Designing a minibinder against RsfS

The binder covered a patch of the bacterial ribosomal silencing factor RsfS made of a sheet with hydrophobic and acidic side chains, flanked by a loop bearing isoleucines and a helical stretch bearing tyrosines. The binder, 86 residues long, faced it mainly with its third and fourth helices.

Target sequence: MDSKEKALKTAEFLHDKKAQDIKILELKELTIITDYFVICSAESTTQVKALAEYLQETMQQEGYKLYGIEGFSHAHWVLMDYGDVIVHIFLEETRRYYDLERLWLDAPRIQIEKITSDKSRAVYR

Starting binder: QIILRFKDEDDEEVEKVLEEALAEGADDDDDDVDIFLEDPYFRFLARRIKRIPKEIKDEDELVAVLQILKEDILKFFKHLKEALSR

Folding the sequences together gives this model.
């Protein structure tokens, strides 16, 4: 399985569930910990939990293994470990506070032209 | 302080690297360490350190990999301390 395709798939699912400010950081070549971070924001702890539950369900249906989940109860920062893709679901304020994007400033960002599927490949946006 | 339990001799070396990384990043005041230990990213890194050694049989390669992980842990710990100082 291509880790980039997995990262794009997680971003698509998060977008479908209305996650905000979705970013994909490529850590391949910078660390051995993982290949990609997928980072997004939510407005409330309820939304954080809903995003995490939705992602867990949809990724399980796609056959992806979840190696671990951290922070779900508190839901200010939920980390979902899919191996070569690590998903971070933050409350907006918590994301700005920890600023993982700054920690990995050297990581290339993967362009997310259209998360909403190939149906919208035309330019009318 | 030790956060992870390892199952065999290679796991003990990984624990030492993690302990050294945490000790080097911590002040004498344990408040910063307590916050770090509850951090989802730290818990994730701890799990990775347990998993990675299972695939490495060459001790020289294992040591090199653990040194890279130590650097990543220290990088994150310094970043976290900066965030907590705001």
């Amino acid at each position: 399985m291509d880790s980039k395709e997995k990262a794009l798939k997680t971003a698509e699912f998060l977008h479908d569930k209305k996650a905000q400010d979705i970013k994909i950081l490529e850590l391949k070549e910078l660390t051995i910990i993982t290949d990609y971070f997928v980072i997004c924001s939510a407005e409330s702890t309820t939304q954080v939990k809903a995003l995490a539950e939705y992602l867990q369900e949809t990724m399980q249906q796609e056959g992806y293994k979840l190696y671990g989940i951290e922070g779900f109860s508190h839901a200010h920062w939920v980390l979902m470990d899919y191996g070569d893709v690590i998903v971070h679901i933050f409350l907006e304020e918590t994301r700005r506070y920890y600023d993982l994007e700054r920690l990995w400033l050297d990581a290339p960002r993967i362009q997310i032209e259209k998360i909403t599927s190939d149906k919208s490949r035309a330019v009318y946006r | 302080q030790i956060i992870l339990r390892f199952k065999d001799e290679d796991d003990e070396e990984v624990e030492k690297v993690l302990e050294e990384a945490l000790a080097e990043g911590a002040d004498d005041d344990d408040d910063d360490v307590d916050i770090f230990l509850e951090d989802p990213y730290f818990r994730f890194l701890a799990r990775r350190i347990k998993r990675i050694p299972k695939e490495i049989k060459d001790e020289d390669e294992l040591v090199a990999v653990l040194q890279i992980l130590k650097e990543d842990i220290l990088k994150f710990f310094k970043h976290l301390k900066e965030a907590l100082s705001r």

All structures and binding outcomes here were computed, and none was measured in the lab. Each variant was built on the current lead and compared with it. Swaps always refer to the binder, and target residues are marked as such.

The first variant was Arg51Glu + Leu80Met. Arg51 had rested against target Tyr67, and Leu80 against target Tyr98. Predicted recognition of the target was better, and this became the current lead. Glu51 made no lasting contact, while Met80 stayed on target Tyr98, which binder Asp39 now also reached. Flexible methionine may have suited that ring, but neither swap was tested alone.

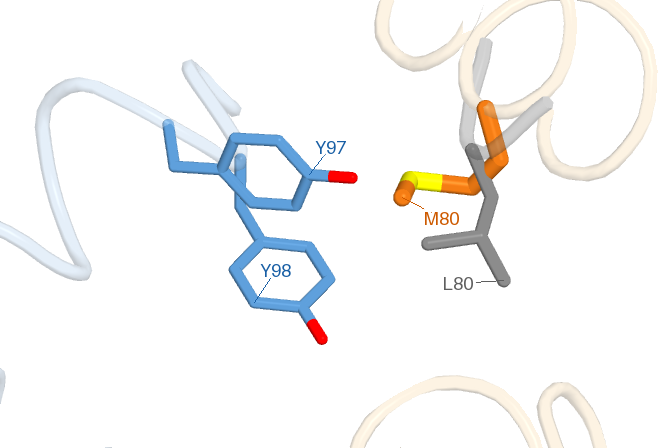
Leu80Met beside target Tyr97 and Tyr98, with the old side chain gray, the new one orange and target residues blue. Here and below, any dashes link polar atoms that lie close in one sampled model; the description keeps to bonds found in a majority of the models.

Next came His79Leu + Met80Trp. His79 had hydrogen-bonded to the backbone of target Tyr98 and Asp99, and Met80 had touched target Tyr98. Following these swaps, the modelled complex was less stable. Both new side chains touched target Tyr98, but leucine could not make the hydrogen bonds. That loss, or tryptophan's bulk, was a likely cause.

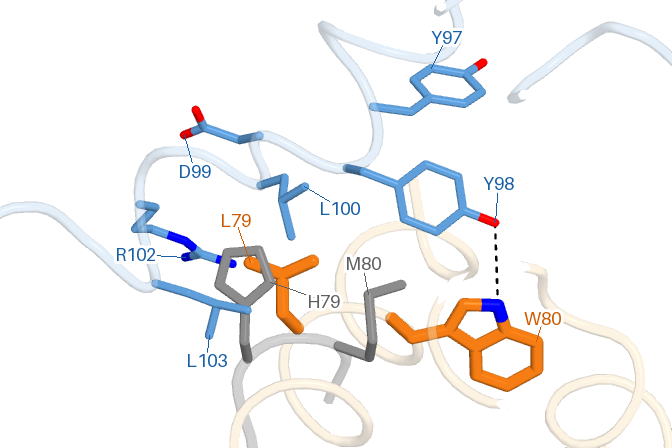
His79Leu + Met80Trp with target Tyr98, Asp99, Arg102 and Leu103.

In Leu69Val + Phe76Thr + Arg86Tyr, the old residues had respectively touched target Ile32, grazed target Leu103 and sat near the like charge of target Arg102. I'd call this a predicted loser for binding. Val69 and Thr76 touched those same partners and Tyr86 had none, but binder Ile68 lost target Ile32. Shrinking two hydrophobic side chains may have loosened the fourth helix's fit.

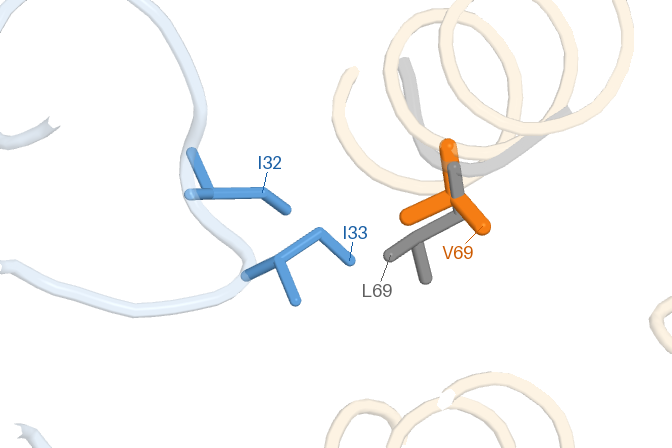
Leu69Val near target Ile32 and Ile33.

Leu69His + Ala83Tyr changed a leucine lying against target Ile32 and an alanine just reaching target Tyr97. Predicted recognition was poorer. Tyr83 met target Tyr97 and Tyr98, but His69 only brushed target Ile32, and binder His79 lost its bond to target Asp99. Polar histidine may have suited the greasy loop badly, or tyrosine may have been too large.

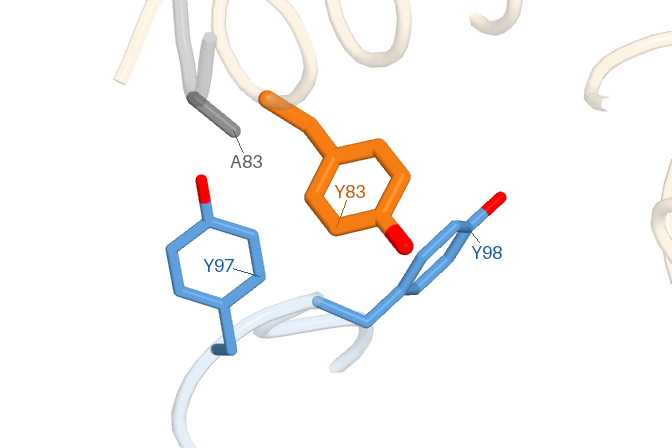
Ala83Tyr beside target Tyr97 and Tyr98.

Ala83Ile changed only that alanine at the edge of target Tyr97. Following the swap, the modelled complex was more stable, and it became the current lead. Ile83 lay against target Tyr97 and Tyr98 without disturbing other contacts, probably filling space that alanine had left empty.

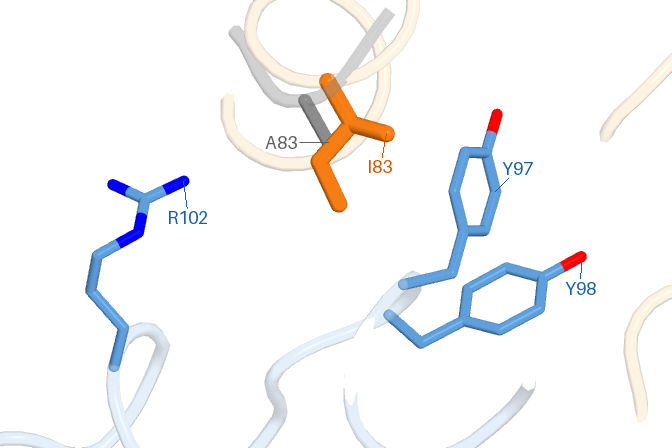
Ala83Ile with target Tyr97, Tyr98 and Arg102.

Asp39Ile replaced a loop residue that had touched and hydrogen-bonded to target Tyr98. I'd call it a predicted winner for binding, and it was carried forward. Ile39 touched both target Trp77 and Tyr98. Burying a hydrocarbon side chain against these rings apparently outweighed the lost hydrogen bond.

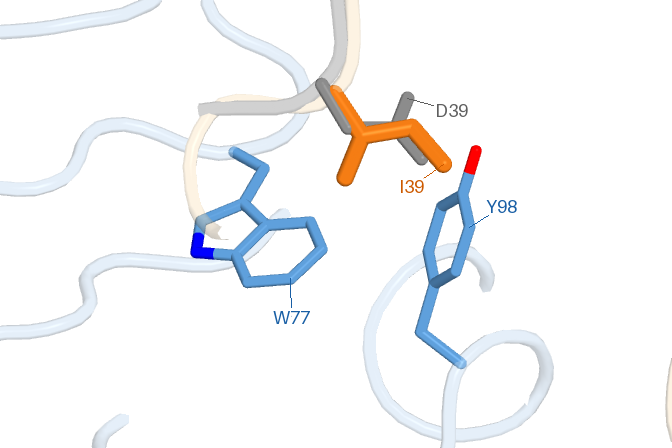
Asp39Ile with target Trp77 and Tyr98.

Leu45Gly + Arg48Gly changed two third-helix residues touching target Ile33. Arg48 had also formed a salt bridge with target Asp81 and hydrogen bonds to the backbone of target Ile33 and Gly83. Predicted recognition was far poorer, and the binder could not be placed reliably. Glycine removed both side chains and tends to destabilize helices, so either effect could have been responsible.

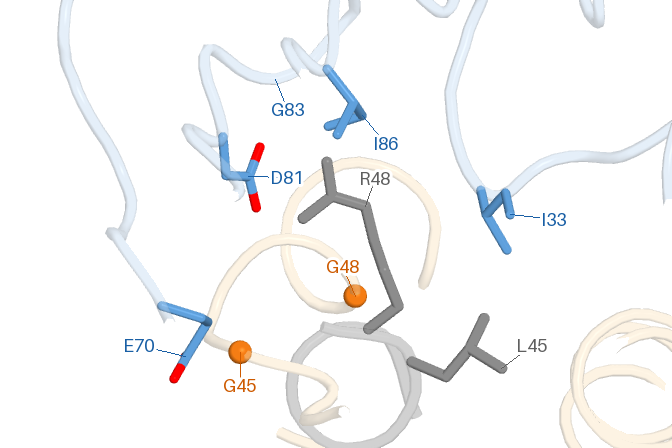
Leu45Gly + Arg48Gly laid onto the earlier design's pose, with target Ile33, Asp81 and Gly83.

Asp72Val replaced a hydrogen-bond partner of target Thr31. The modelled complex was about equally stable, and the current lead stayed. Val72 touched target Ile33, while binder Arg43 lost its salt bridge to target Glu70. The new hydrophobic contact seemed roughly to balance the losses.

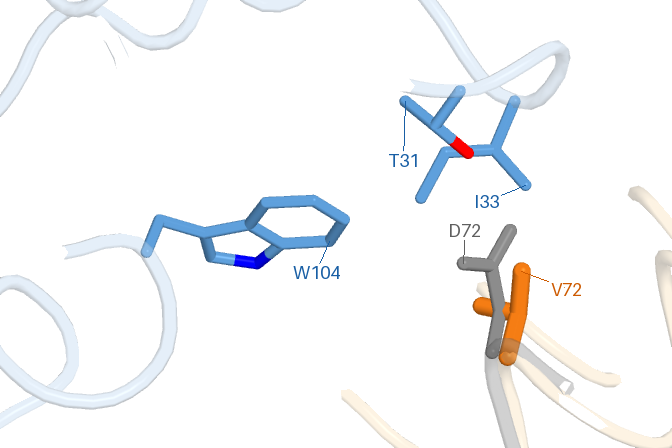
Asp72Val near target Thr31, Ile33 and Trp104.

Ala26Gly + Ile68Leu + Asp72Val combined that swap with changes to Ala26, a loop residue with no steady partner, and Ile68, which touched target Ile32. I'd call it a predicted winner, and all three swaps entered the current lead. Leu68 kept target Ile32, Val72 reached target Ile33, and Gly26 stayed out of contact. Since Asp72Val alone had been neutral, the gain probably needed another swap, perhaps for leucine's shape, though the contacts did not settle this.

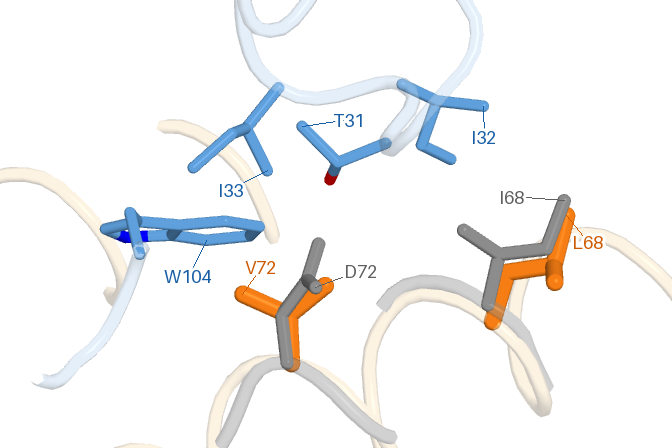
Ile68Leu and Asp72Val with target Thr31, Ile32 and Ile33.

Phe44Trp enlarged a ring seated among target Ile33, Leu79, Asp81 and Ile86. Predicted recognition was poorer. Trp44 kept those neighbours, added target Thr34 and Phe37, and hydrogen-bonded to target Asp81. The added contacts did not explain the decline, but the larger ring may have crowded a site that phenylalanine already filled.

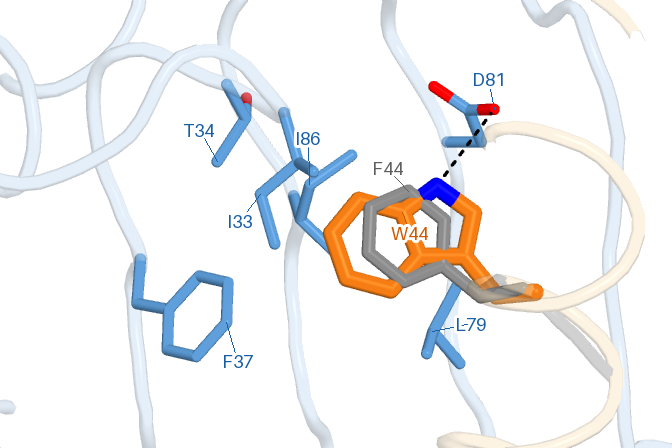
Phe44Trp among target Ile33, Thr34, Phe37, Leu79, Asp81 and Ile86.

Arg48Met + Leu69Phe + Arg86Glu altered the arginine bonded to target Asp81 and nearby backbone, the leucine on target Ile32, and the arginine near target Arg102. Following these swaps, the modelled complex was less stable. Phe69 reached target Ile32 and Ile33, and Glu86 paired with target Arg102, but Met48 kept only its contact with target Ile33. Losing Arg48's polar bonds plausibly outweighed the gains.

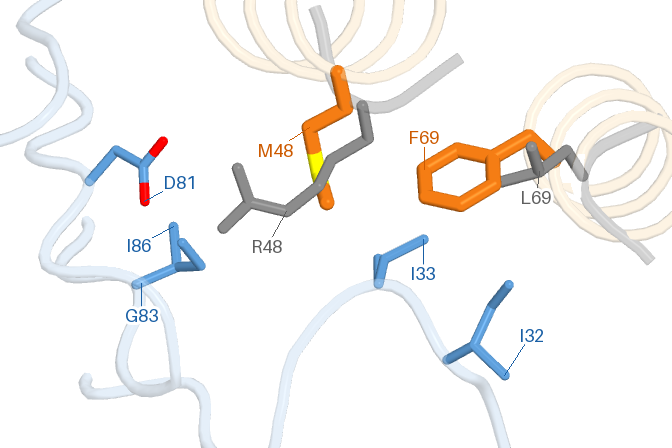
Arg48Met and Leu69Phe with target Ile32, Ile33, Asp81 and Gly83.

Leu45Phe changed a leucine lying against target Ile33. I'd call it a heavy loser for predicted binding. Phe45 found no stable partner, and binder Lys75 lost its backbone bond to target Leu103 and its contact with target Trp104. The ring probably did not fit in leucine's place and shifted the helices.

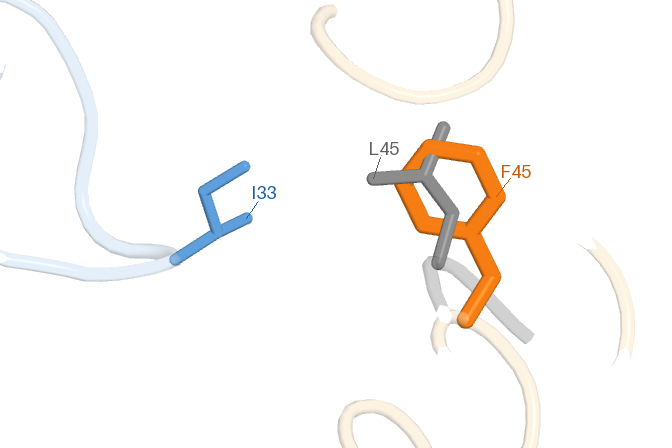
Leu45Phe beside target Ile33.

Ile2Leu changed a residue near the binder's N-terminus with no steady target contact. Predicted recognition was intact, and the current lead stayed. Leu2 was likewise away from the interface, which probably explained the result, although binder His79 lost a hydrogen bond to target Arg102.

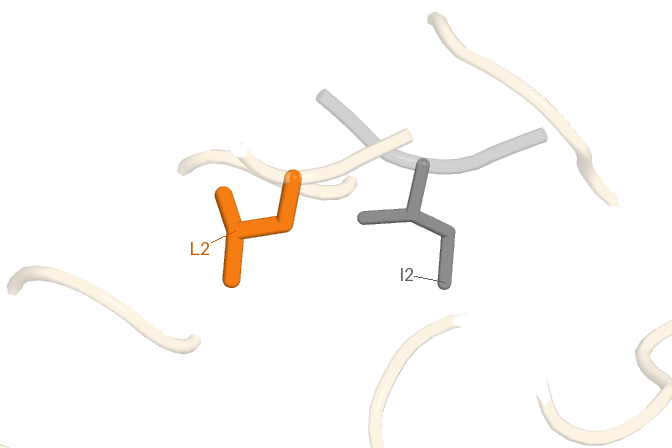
Ile2Leu, with no target residue close enough to draw.

Glu15Leu altered a first-helix residue that had no partner on the target. The modelled complex was about equally stable, and the swap was not kept. Leu15 had no partner either, so the lost charge presumably mattered little there.

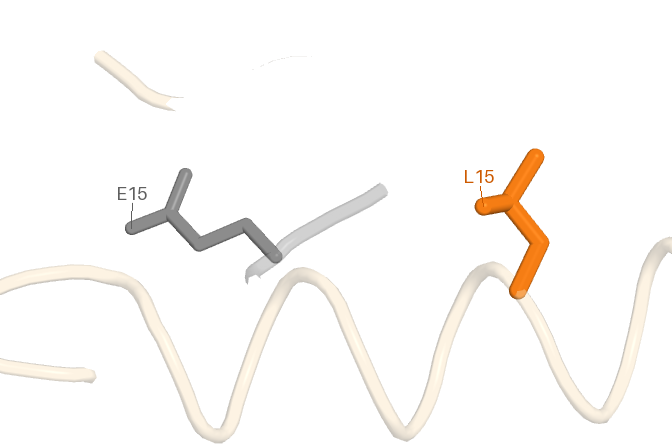
Glu15Leu, with the old binder laid onto the new pose and no target residue close enough to draw.

Pro40Glu + Phe44Leu + Arg48Lys changed the proline against target Glu70 and Trp77, the ring over target Leu79 and Ile86, and the arginine paired with target Asp81. I'd call it a heavy loser for predicted binding. No trustworthy arrangement emerged, so new contacts could not be read. Glutamate may have repelled target Glu70, leucine may have underfilled its site, and lysine may not have matched arginine's hydrogen bonding.

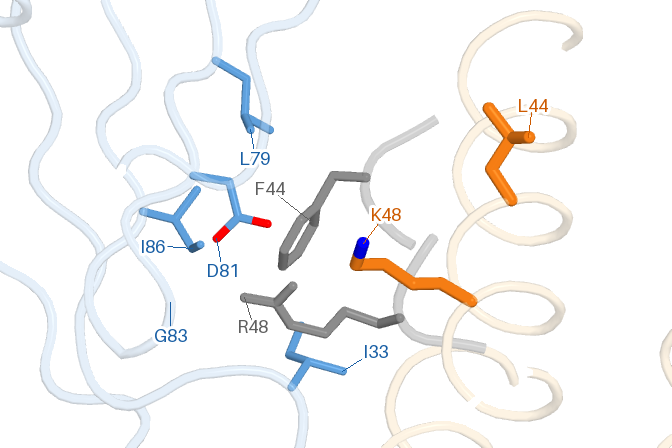
Phe44Leu and Arg48Lys laid onto the earlier design's pose, with target Ile33, Leu79, Asp81, Gly83 and Ile86.

Phe6Leu changed a loop residue lacking steady target contacts. Predicted recognition was intact, and the swap was not kept. Leu6 also stayed clear of the target, which likely explained the indifference.

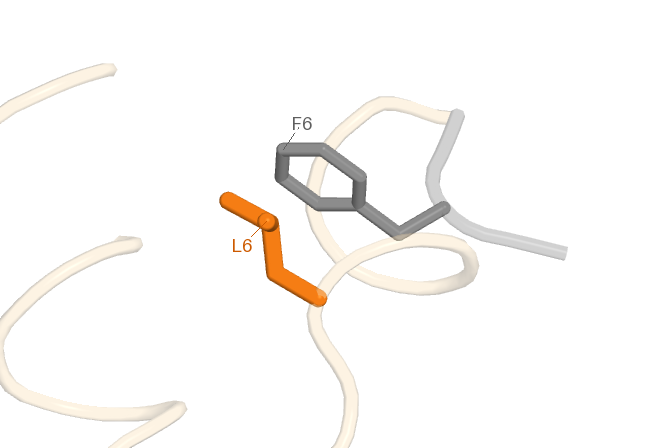
Phe6Leu, with the old binder laid onto the new pose and no target residue close enough to draw.

The best design overall carried Ala26Gly + Asp39Ile + Arg51Glu + Ile68Leu + Asp72Val + Leu80Met + Ala83Ile. Its predicted binding was far better than the starting binder's, and its interface was modelled with confidence.

Final binder: QIILRFKDEDDEEVEKVLEEALAEGGDDDDDDVDIFLEIPYFRFLARRIKEIPKEIKDEDELVAVLQLLKEVILKFFKHMKEILSR

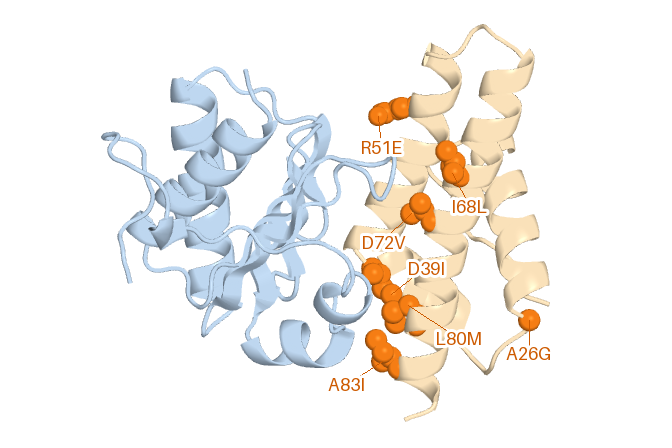
The final complex, with the target pale blue, the binder pale orange and side chains that differ from the start as orange spheres.

For this target, the predictions favored well-fitted hydrophobic side chains bordered by specific polar bonds. The clearest gains came from isoleucines at binder positions 39 and 83, against target Trp77, Tyr97 and Tyr98, with binder Met80 alongside. Binder Phe44 covered the sheet at target Leu79 and Ile86, while the aliphatic Leu45, Leu68, Leu69 and Val72 enclosed target Ile32 and Ile33. Binder Pro40 and Tyr41 also lay against target Trp77.

On the polar side, the favored design kept arginines at 43, 47 and 48 facing target Glu70 and Asp81, and Lys75 and His79 bonding to the backbone of target Leu103, Tyr98 and Asp99. Every variant that replaced binder Arg48, Leu69 or His79 was predicted to bind worse, though always with other swaps present. The predictions argued against larger rings at binder positions 44 and 45 and against paired glycines in the third helix, and single swaps away from the interface offered no gain.